A leucine near the N terminus of the Drosophila melanogaster UPF0585 protein CG18661 stands out in the binding site, since both helices of the starting 85-residue minibinder close around it. All structures, and all effects on binding, are computed predictions rather than measurements.

The target sequence is: MSLTKRLLHIHPRCSFSKRSHPSADRNSQPISEALLSQVDKTTENLQLLEIASGSGQHAGFLAPLLPNITFQPTEYERNQFGSIAAYAGDCPTRNIRPPFHVDITRDPGDWEAPPAPASYDYMFNSNMMHISPWSCSIGLFRAAGQLLKKGGRMFTYGPYAQDGILVPQSNVDFDRSLRQRDASWGVRDIKDLKVLAAENGLQLEKLVKMPSNNKFLTWLKL

The starting binder sequence is: PSPEERRALERALEILAQARAEAEAAEARFREEMLALARELDRLPPNEGLYQAVEDYYRDGLDAFDAQIMALFKMTWDVDQALEQ

Here is the predicted structure of the unmutated complex.
């Protein structure tokens, strides 16, 4: 293969152009409606931690709607940081912080930029738990338990089973396809997440049915 | 901040915005120059050792620009926060 072709296949690790993903396009409006109905929109200087921010598209959509909340995006994949920074730089309300690296399986004290305990009013995670090992779900609830203020809330969005039942058939098929790609992946059951929540001082407060057979779950920090 | 401090912070934002634009333009030029180098080397018999060195240099250079631009973005956040105080 020519050297020119070899170089053309090498892309910047952190492209500073915004990335737009079809799934984030479809779900940003329903997510915003659910989140806006459940957050304090008037108290100044509230803090929201986003785990697995992806391209930053959700933060870019939500942050201008909630100027009283500072959004802290995070990602495991550093090649997303340029896109997140582009959304943050274009944010008219300037309430999106620079991203930092998070391996959610690690204790928050061991993160590259460890947050102070009980420093967040809110946390948000979208579409991570079913495309990651169970250890990431364990880590998410551990982080929520340590980092949320008492009375704070974590919001989680994605497909979920409930009491051993996964519906509709398209979610069942999706779950099977995930497990075929990686045996540790799969759609998580809310009953199992409630156990993780209880172990970390959280409880399921609300479940909202969402388009595309997804759910928006609210976890209250006690 | 005082009126003088606010003015200085606003000038800093302008400088940082210019520095980001210049870094992005420098990255684009680097990509173009490296592709031009690759086209010239493709006119010669293949040399895998040289090809690997050029690839490594290109990848490392792109990573360096990404780090520079991210650092400038982080400085911009710090200046914006100082303005809000």
């Amino acid at each position: 293969m020519s050297l020119t072709k070899r170089l053309l296949h090498i892309h910047p690790r952190c492209s500073f152009s915004k990335r737009s993903h079809p799934s984030a396009d479809r779900n940003s409006q329903p997510i915003s409606e659910a989140l806006l109905s459940q957050v304090d929109k008037t108290t100044e200087n509230l803090q929201l931690l986003e785990i697995a921010s992806g391209s930053g598209q959700h933060a870019g959509f939500l942050a201008p709607l909630l100027p009283n909340i500072t959004f802290q995006p995070t990602e495991y994949e550093r090649n997303q940081f340029g896109s997140i920074a582009a959304y943050a730089g274009d944010c008219p309300t300037r309430n999106i912080r620079p991203p930092f690296h998070v391996d959610i399986t690690r204790d928050p004290g061991d993160w590259e930029a460890p947050p102070a305990p009980a420093s967040y009013d809110y946390m948000f995670n979208s579409n991570m738990m079913h495309i990651s090992p169970w250890s990431c779900s364990i880590g998410l609830f551990r982080a929520a338990g340590q980092l949320l203020k008492k009375g704070g809330r974590m919001f989680t969005y994605g497909p979920y089973a409930q009491d051993g039942i996964l519906v509709p058939q398209s979610n069942v098929d999706f779950d099977r396809s995930l497990r075929q790609r990686d045996a540790s992946w799969g759609v998580r059951d809310i009953k199992d997440l409630k156990v993780l929540a209880a172990e970390n001082g959280l409880q399921l407060e609300k479940l909202v049915k969402m388009p595309s057979n997804n759910k928006f779950l609210t976890w209250l920090k006690l | 901040p005082s009126p003088e401090e606010r003015r200085a912070l606003e000038r800093a934002l302008e400088i940082l915005a210019q520095a980001r634009a210049e870094a992005e333009a420098a990255e684009a030029r680097f990509r173009e120059e490296m592709l031009a180098l690759a086209r010239e080397l493709d006119r010669l018999p293949p040399n895998e050792g040289l090809y690997q060195a050029v690839e490594d240099y290109y990848r490392d250079g792109l990573d360096a620009f990404d780090a520079q631009i991210m650092a400038l973005f982080k400085m911009t956040w710090d200046v914006d926060q100082a303005l809000e105080q």

That leucine, target L3, lies against binder A38, L41, D42, Y51 and V54, while the binder's second helix runs on toward target R94 and P98. Each round mutates the reference, meaning the best design so far, and mutations are carried forward only when they yield a new reference.

The first round makes D80→W in the second helix, replacing an aspartate that forms a salt bridge with target R94. The mutation is predicted to improve binding and enters the reference. The tryptophan rests against target G89 and R94, suggesting that a broad ring is worth more here than a charge pair.

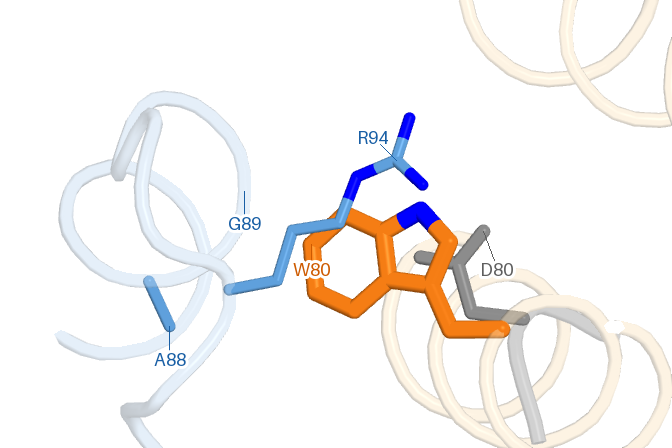
D80→W beside target A88, G89 and R94, with the old side chain in gray, the new one in orange and target residues in blue. Each close-up shows one of several predicted models, with close polar atoms joined by dashes; the text follows the consensus of the predictions, so the two can differ.

Round two combines R31→K, Y51→F and W80→E. R31 grazes target H11 and P12, Y51 contacts target L3 and R6, and W80 covers target G89 and R94. Together they are predicted to weaken binding. K31 meets target P12, F51 keeps only target L3, and E80 pairs with target R94. Losing the indole is a plausible cause, although it is not isolated.

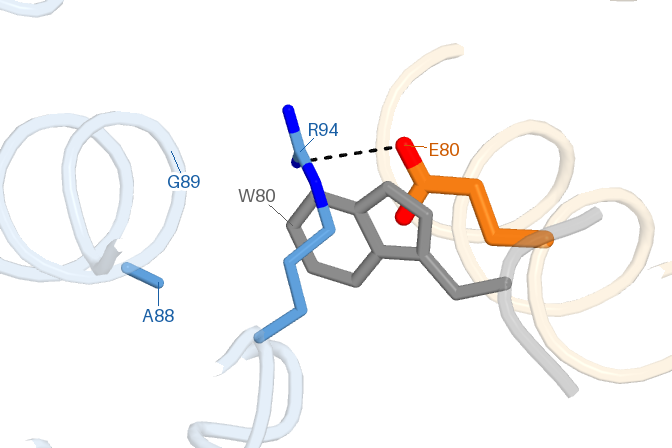
W80→E with target A88, G89 and R94.

In round three, Y51→D and Q52→E replace the same tyrosine and a glutamine hydrogen-bonded to target R6. The pair is predicted to strengthen binding and is retained. D51 still touches target L3, E52 only brushes target R6, and binder E55 now packs against that arginine. Extra negative charge may suit this basic spot, though neither new residue forms a salt bridge.

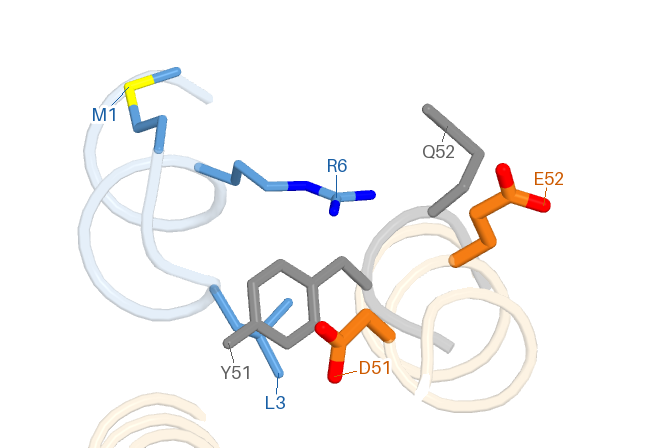
Y51→D and Q52→E with target M1, L3 and R6.

Round four introduces E40→R, D63→Y, D66→N and K74→Y. E40 has no stable partner, D63 hydrogen-bonds to target H11, D66 forms salt bridges with target R13 and R19, and K74 lies on target P98. The set is predicted to be neutral, so the reference stands. Y63 meets target P12 and R13, N66 bonds to the backbone of target R13 and C14, and Y74 adds a backbone bond to target P99. These gains may offset the lost salt bridges.

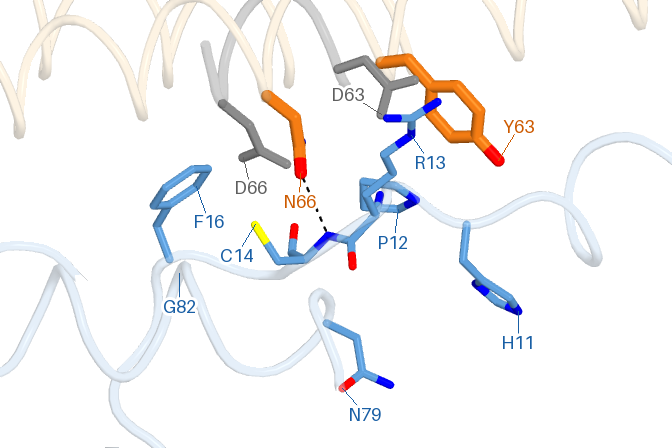
D66→N and D63→Y near target H11, P12, R13 and C14.

Round five applies just D63→Y and D66→N, again replacing the partners of target H11, R13 and R19. This is predicted to impair binding. Y63 touches target R13 and N66 bonds to the backbone of target C14, apparently a poor return for the charge pairs. By comparison with round four, E40→R, K74→Y or both seem to compensate.

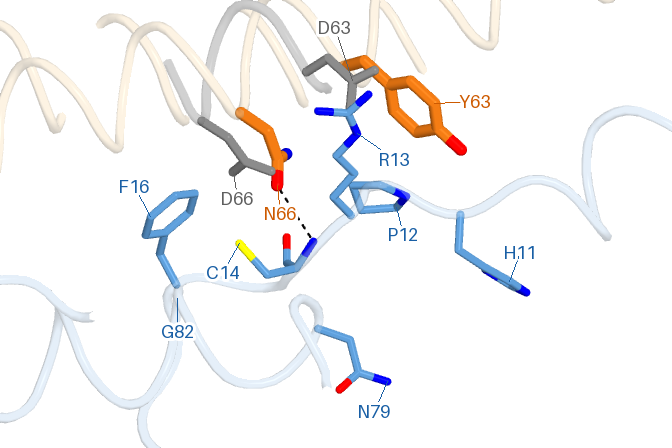
D66→N and D63→Y with target H11, R13, C14 and G82.

The reversion W80→D in round six removes the ring from target G89 and R94. It is predicted to be strongly deleterious. The salt bridge to target R94 returns, but the binder shifts and its R20 loses target A86 and D90. The tryptophan probably helps seat this end of the binder in a way that acidic residues cannot.

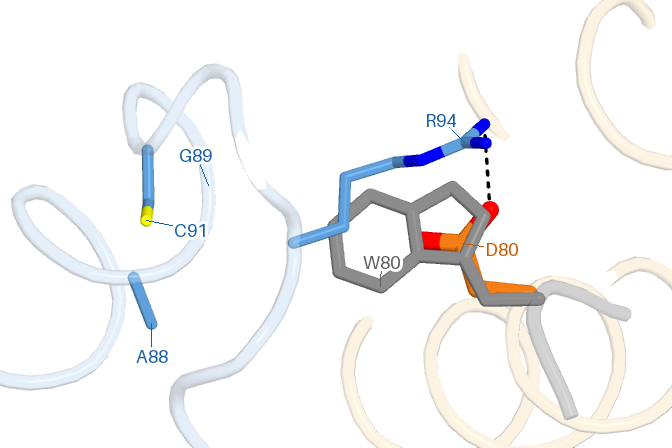
W80→D with target A88, G89, C91 and R94.

Round seven tests D51→W, V54→N, L62→E and D66→Q. D51 and V54 contact target L3, L62 contacts target H11, and D66 pairs with target R13 and R19. Predicted binding is essentially unchanged, and nothing is kept. W51 spreads over target S2, L3 and R6, N54 makes only marginal contact, E62 stays on target H11, and Q66 bonds to the backbone of target G82 and S83. Gains and losses may cancel.

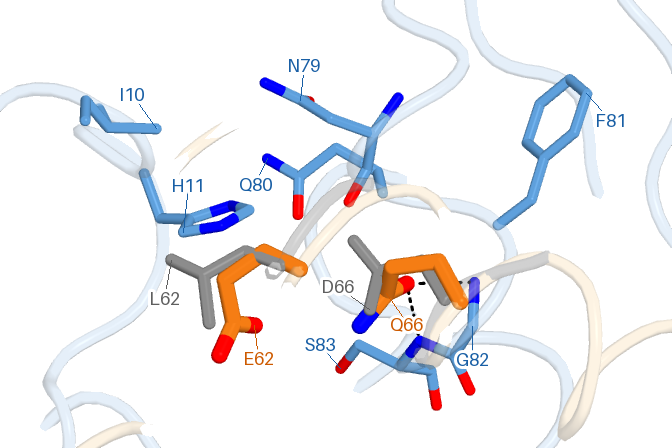
D66→Q and L62→E near target H11, G82 and S83.

In round eight, K74→Y alone replaces the lysine lying on target P98. It is predicted to weaken binding severely. The binder can no longer be placed reliably, leaving no contacts to explain the loss. Since round four tolerates this tyrosine, its effect appears to depend on the accompanying mutations.

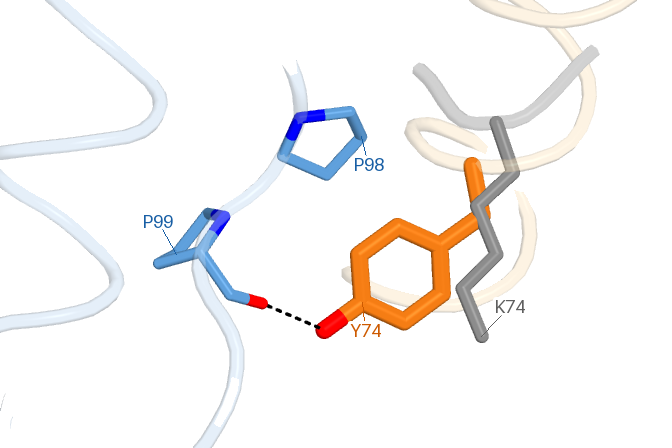
K74→Y with target P98 and P99.

Round nine makes D63→N, removing the charge from the hydrogen-bond partner of target H11. The change is predicted to be deleterious. N63 scarcely reaches target H11 or N79, and binder L62 also leaves the histidine, so the amide seems a poor substitute for the carboxylate in this arrangement.

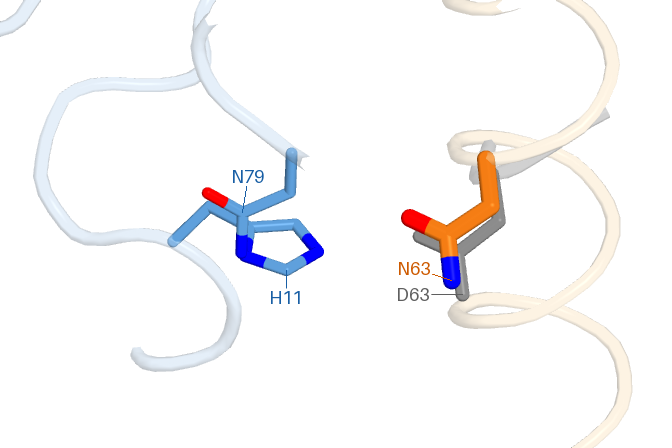
D63→N with target H11 and N79.

Round ten brings together D63→Y, A67→G, F73→I and K74→Y. D63 bonds to target H11, A67 has no persistent contact, F73 sits among target A85, A88, G89, R97 and P98, and K74 shares that proline. The combination is predicted to improve binding and becomes the reference. The binder repositions: Y63 hydrogen-bonds to target E77, I73 packs against target F174 and R181, and Y74 meets target S20, H21 and F174. Binder E27 and D66 both pair with target R181. The benefit probably arises from this new seating around an aromatic and basic patch, and no single mutation can be credited.

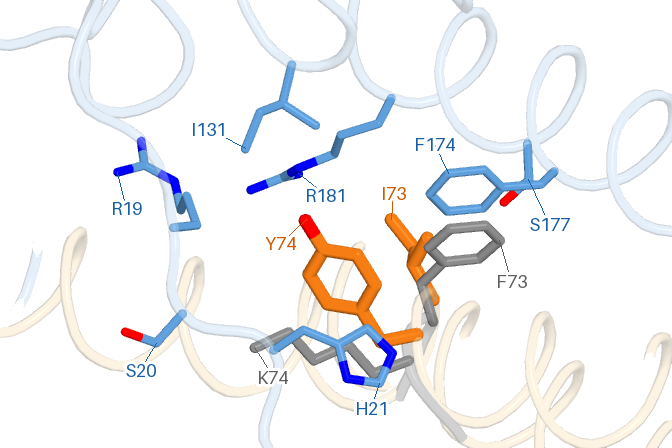
F73→I and K74→Y near target S20, H21, F174 and R181, with the old binder superimposed on the new pose.

G61→T, in round eleven, alters a second-helix glycine with no lasting target contact. It is predicted to be neutral and is not adopted. The threonine finds no partner either, which is consistent with a position outside the interface.

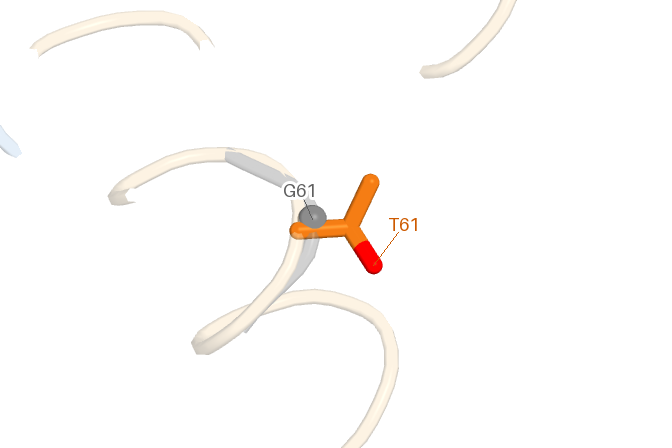
G61→T, with no target residue near enough to be drawn.

Round twelve pairs M34→W with Y74→L. M34, in the first helix, skims target L7, while Y74 contacts target S20, H21 and F174. The two are predicted to impair binding. W34 gains packing against target L7, but L74 keeps only target F174. The shorter reach of leucine may be responsible, although the added bulk at position 34 cannot be excluded.

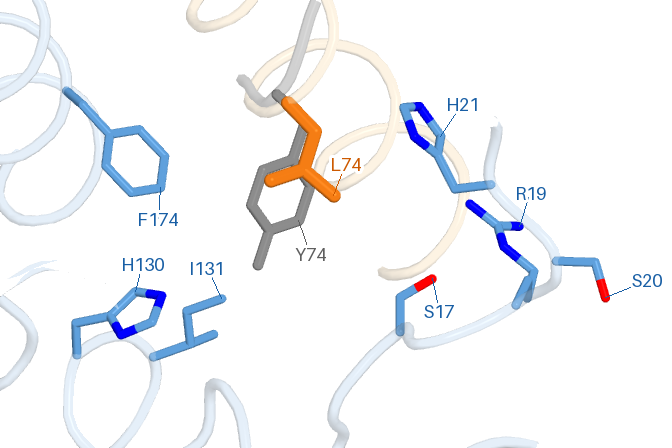
Y74→L near target S20, H21, H130 and F174.

Round thirteen comprises E27→R, E55→A, I69→D and Q81→S. E27 pairs with target R181 and I69 leans on it, E55 pairs with target R6 and touches target L7 and I10, and Q81 bonds to the backbone of target S212. This set is predicted to weaken binding greatly. D69 forms a salt bridge with target R181, but R27, A55 and S81 hardly touch the target. The loss likely reflects anchors removed all along the interface.

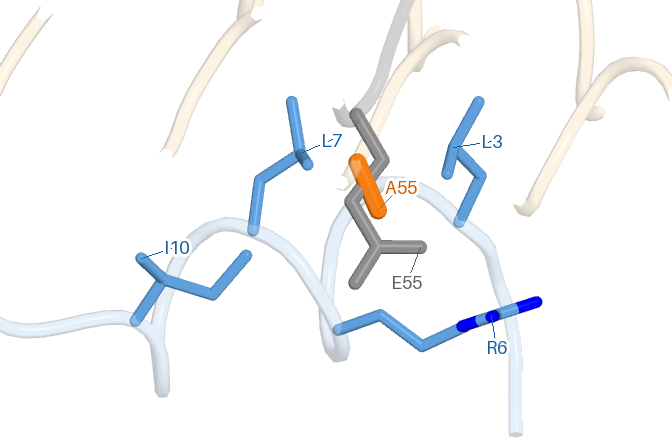
E55→A with target L3, R6, L7 and I10.

In round fourteen, I73→L exchanges the residue on target F174 and R181 for its isomer. It is predicted to be deleterious, though with some doubt. L73 contacts target F174 and S177, and binder W80 loses its own contact with that phenylalanine, hinting that side-chain branching matters here.

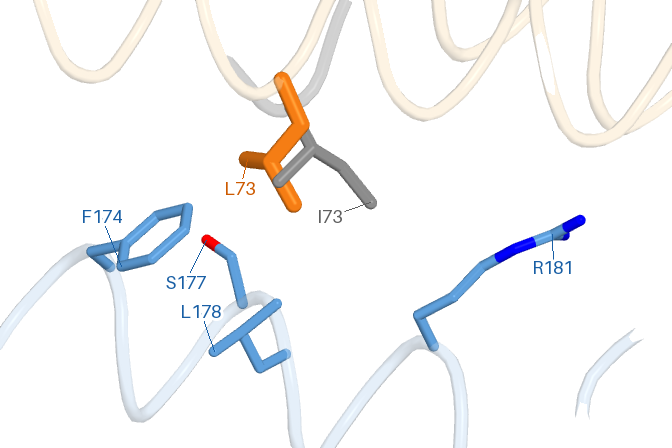
I73→L with target F174, S177, L178 and R181.

Round fifteen makes G61→T, A64→Q and D66→N. Of the original residues only D66 engages the target, through salt bridges to R19 and R181. The mutations are predicted to leave binding about the same, and the reference holds. T61 and Q64 remain unengaged, while N66 hydrogen-bonds to target R181 and touches target P12, C14 and R19. The charge at position 66 thus seems dispensable in the new pose.

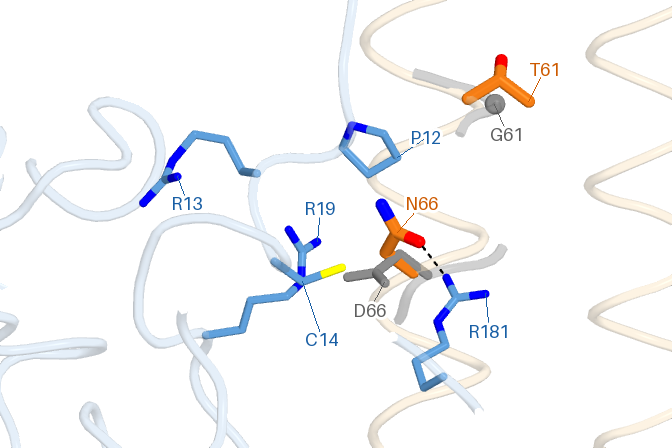
D66→N and G61→T with target P12, C14, R19 and R181.

Round sixteen introduces D42→F, D78→N and Q81→S. D42 hydrogen-bonds to the backbone of target L3 and T4 and to the T4 side chain, D78 lightly touches target H21 and S23, and Q81 bonds to target S212. They are predicted to impair binding sharply, and no dependable complex emerges. Aspartate is well suited to capping the exposed amides at the start of a target helix, which phenylalanine cannot do. However, Q81→S also features in round thirteen and may share the blame.

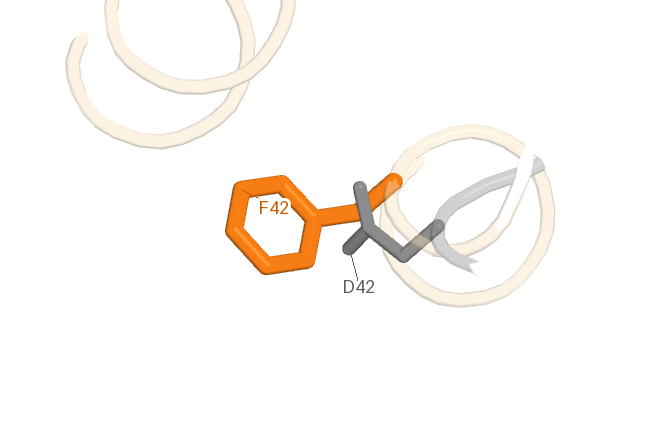
D42→F, with the old binder overlaid on the new pose and no target residue close enough to show.

In round seventeen, the mutations are A21→Q, R31→K and D66→N. A21 lacks a regular partner, R31 grazes target I10, and D66 pairs with target R19 and R181. The result is predicted to be slightly beneficial and becomes the reference. Neither Q21 nor K31 holds a contact, N66 hydrogen-bonds to target R181, and binder Y74 gains a bond to target H130. Subtle repacking may account for the gain, but the contacts do not identify its source.

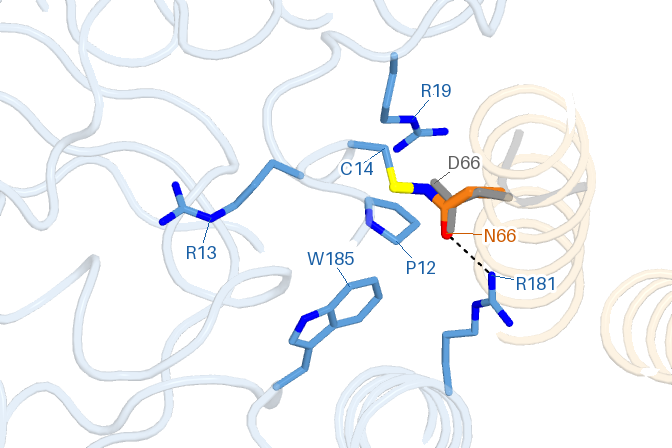
D66→N near target R19, R181 and W185.

Round eighteen tests Y58→L, N66→T and Q81→L. Y58 lies on target L7 and I10, N66 bonds to target R181, and Q81 bonds to the backbone of target S212. These mutations are predicted to weaken binding slightly. L58 and T66 keep those partners, while L81 touches target S170 and S212 without the hydrogen bond. That lost bond, or the smaller side chain at position 58, could explain the decline.

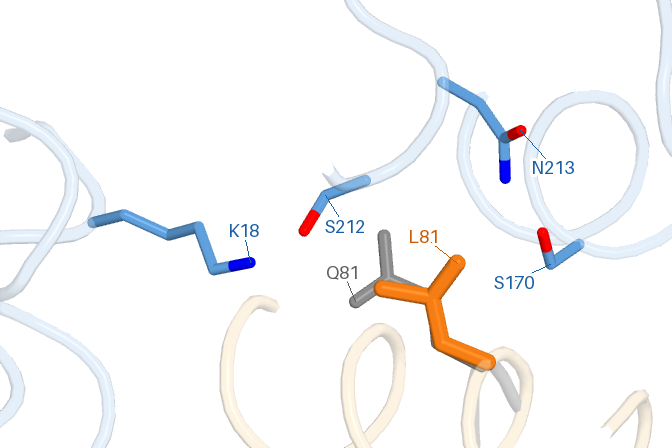
Q81→L with target K18, S170, S212 and N213.

The best design overall is the reference from round seventeen, which is predicted to bind far better than the start. It carries A21→Q, R31→K, Y51→D, Q52→E, D63→Y, D66→N, A67→G, F73→I, K74→Y and D80→W.

Its sequence is: PSPEERRALERALEILAQARQEAEAAEARFKEEMLALARELDRLPPNEGLDEAVEDYYRDGLYAFNGQIMALIYMTWDVWQALEQ

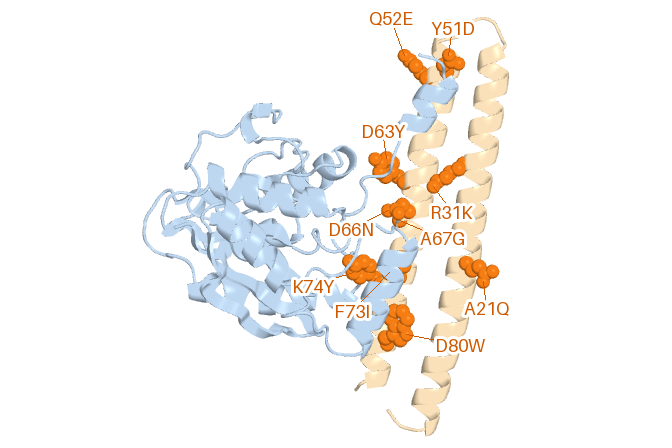
The final complex, with the target in pale blue, the binder in pale orange and side chains that differ from the start as orange spheres.

The predictions favor a binder that holds both the target's N-terminal helix and the surface around target F174. At the former, nonpolar binder residues L35, A38, L41 and V54, together with Y58, cover target L3 and L7. An aspartate at binder position 42 caps the helix, and glutamates at 48 and 55 pair with target R6. Around target F174, the predictions favor isoleucine at binder position 73, tentatively over leucine, and large aromatics at 74, 77 and 80. Target R181 is met by an acid at 27, a hydrogen-bond acceptor at 66 and an aliphatic residue at 69, while binder Y63, Q81 and E84 bond to target E77, S212 and S170, respectively.

The predictions disfavor combinations that strip the polar anchors at binder positions 27, 42, 55 and 81, as well as an acid at 80, though that is tested only in the earlier pose. Positions 61 and 64 appear to offer little. The tyrosines at 63 and 74 are favored only as part of a set with G67 and I73, and are best not transferred singly.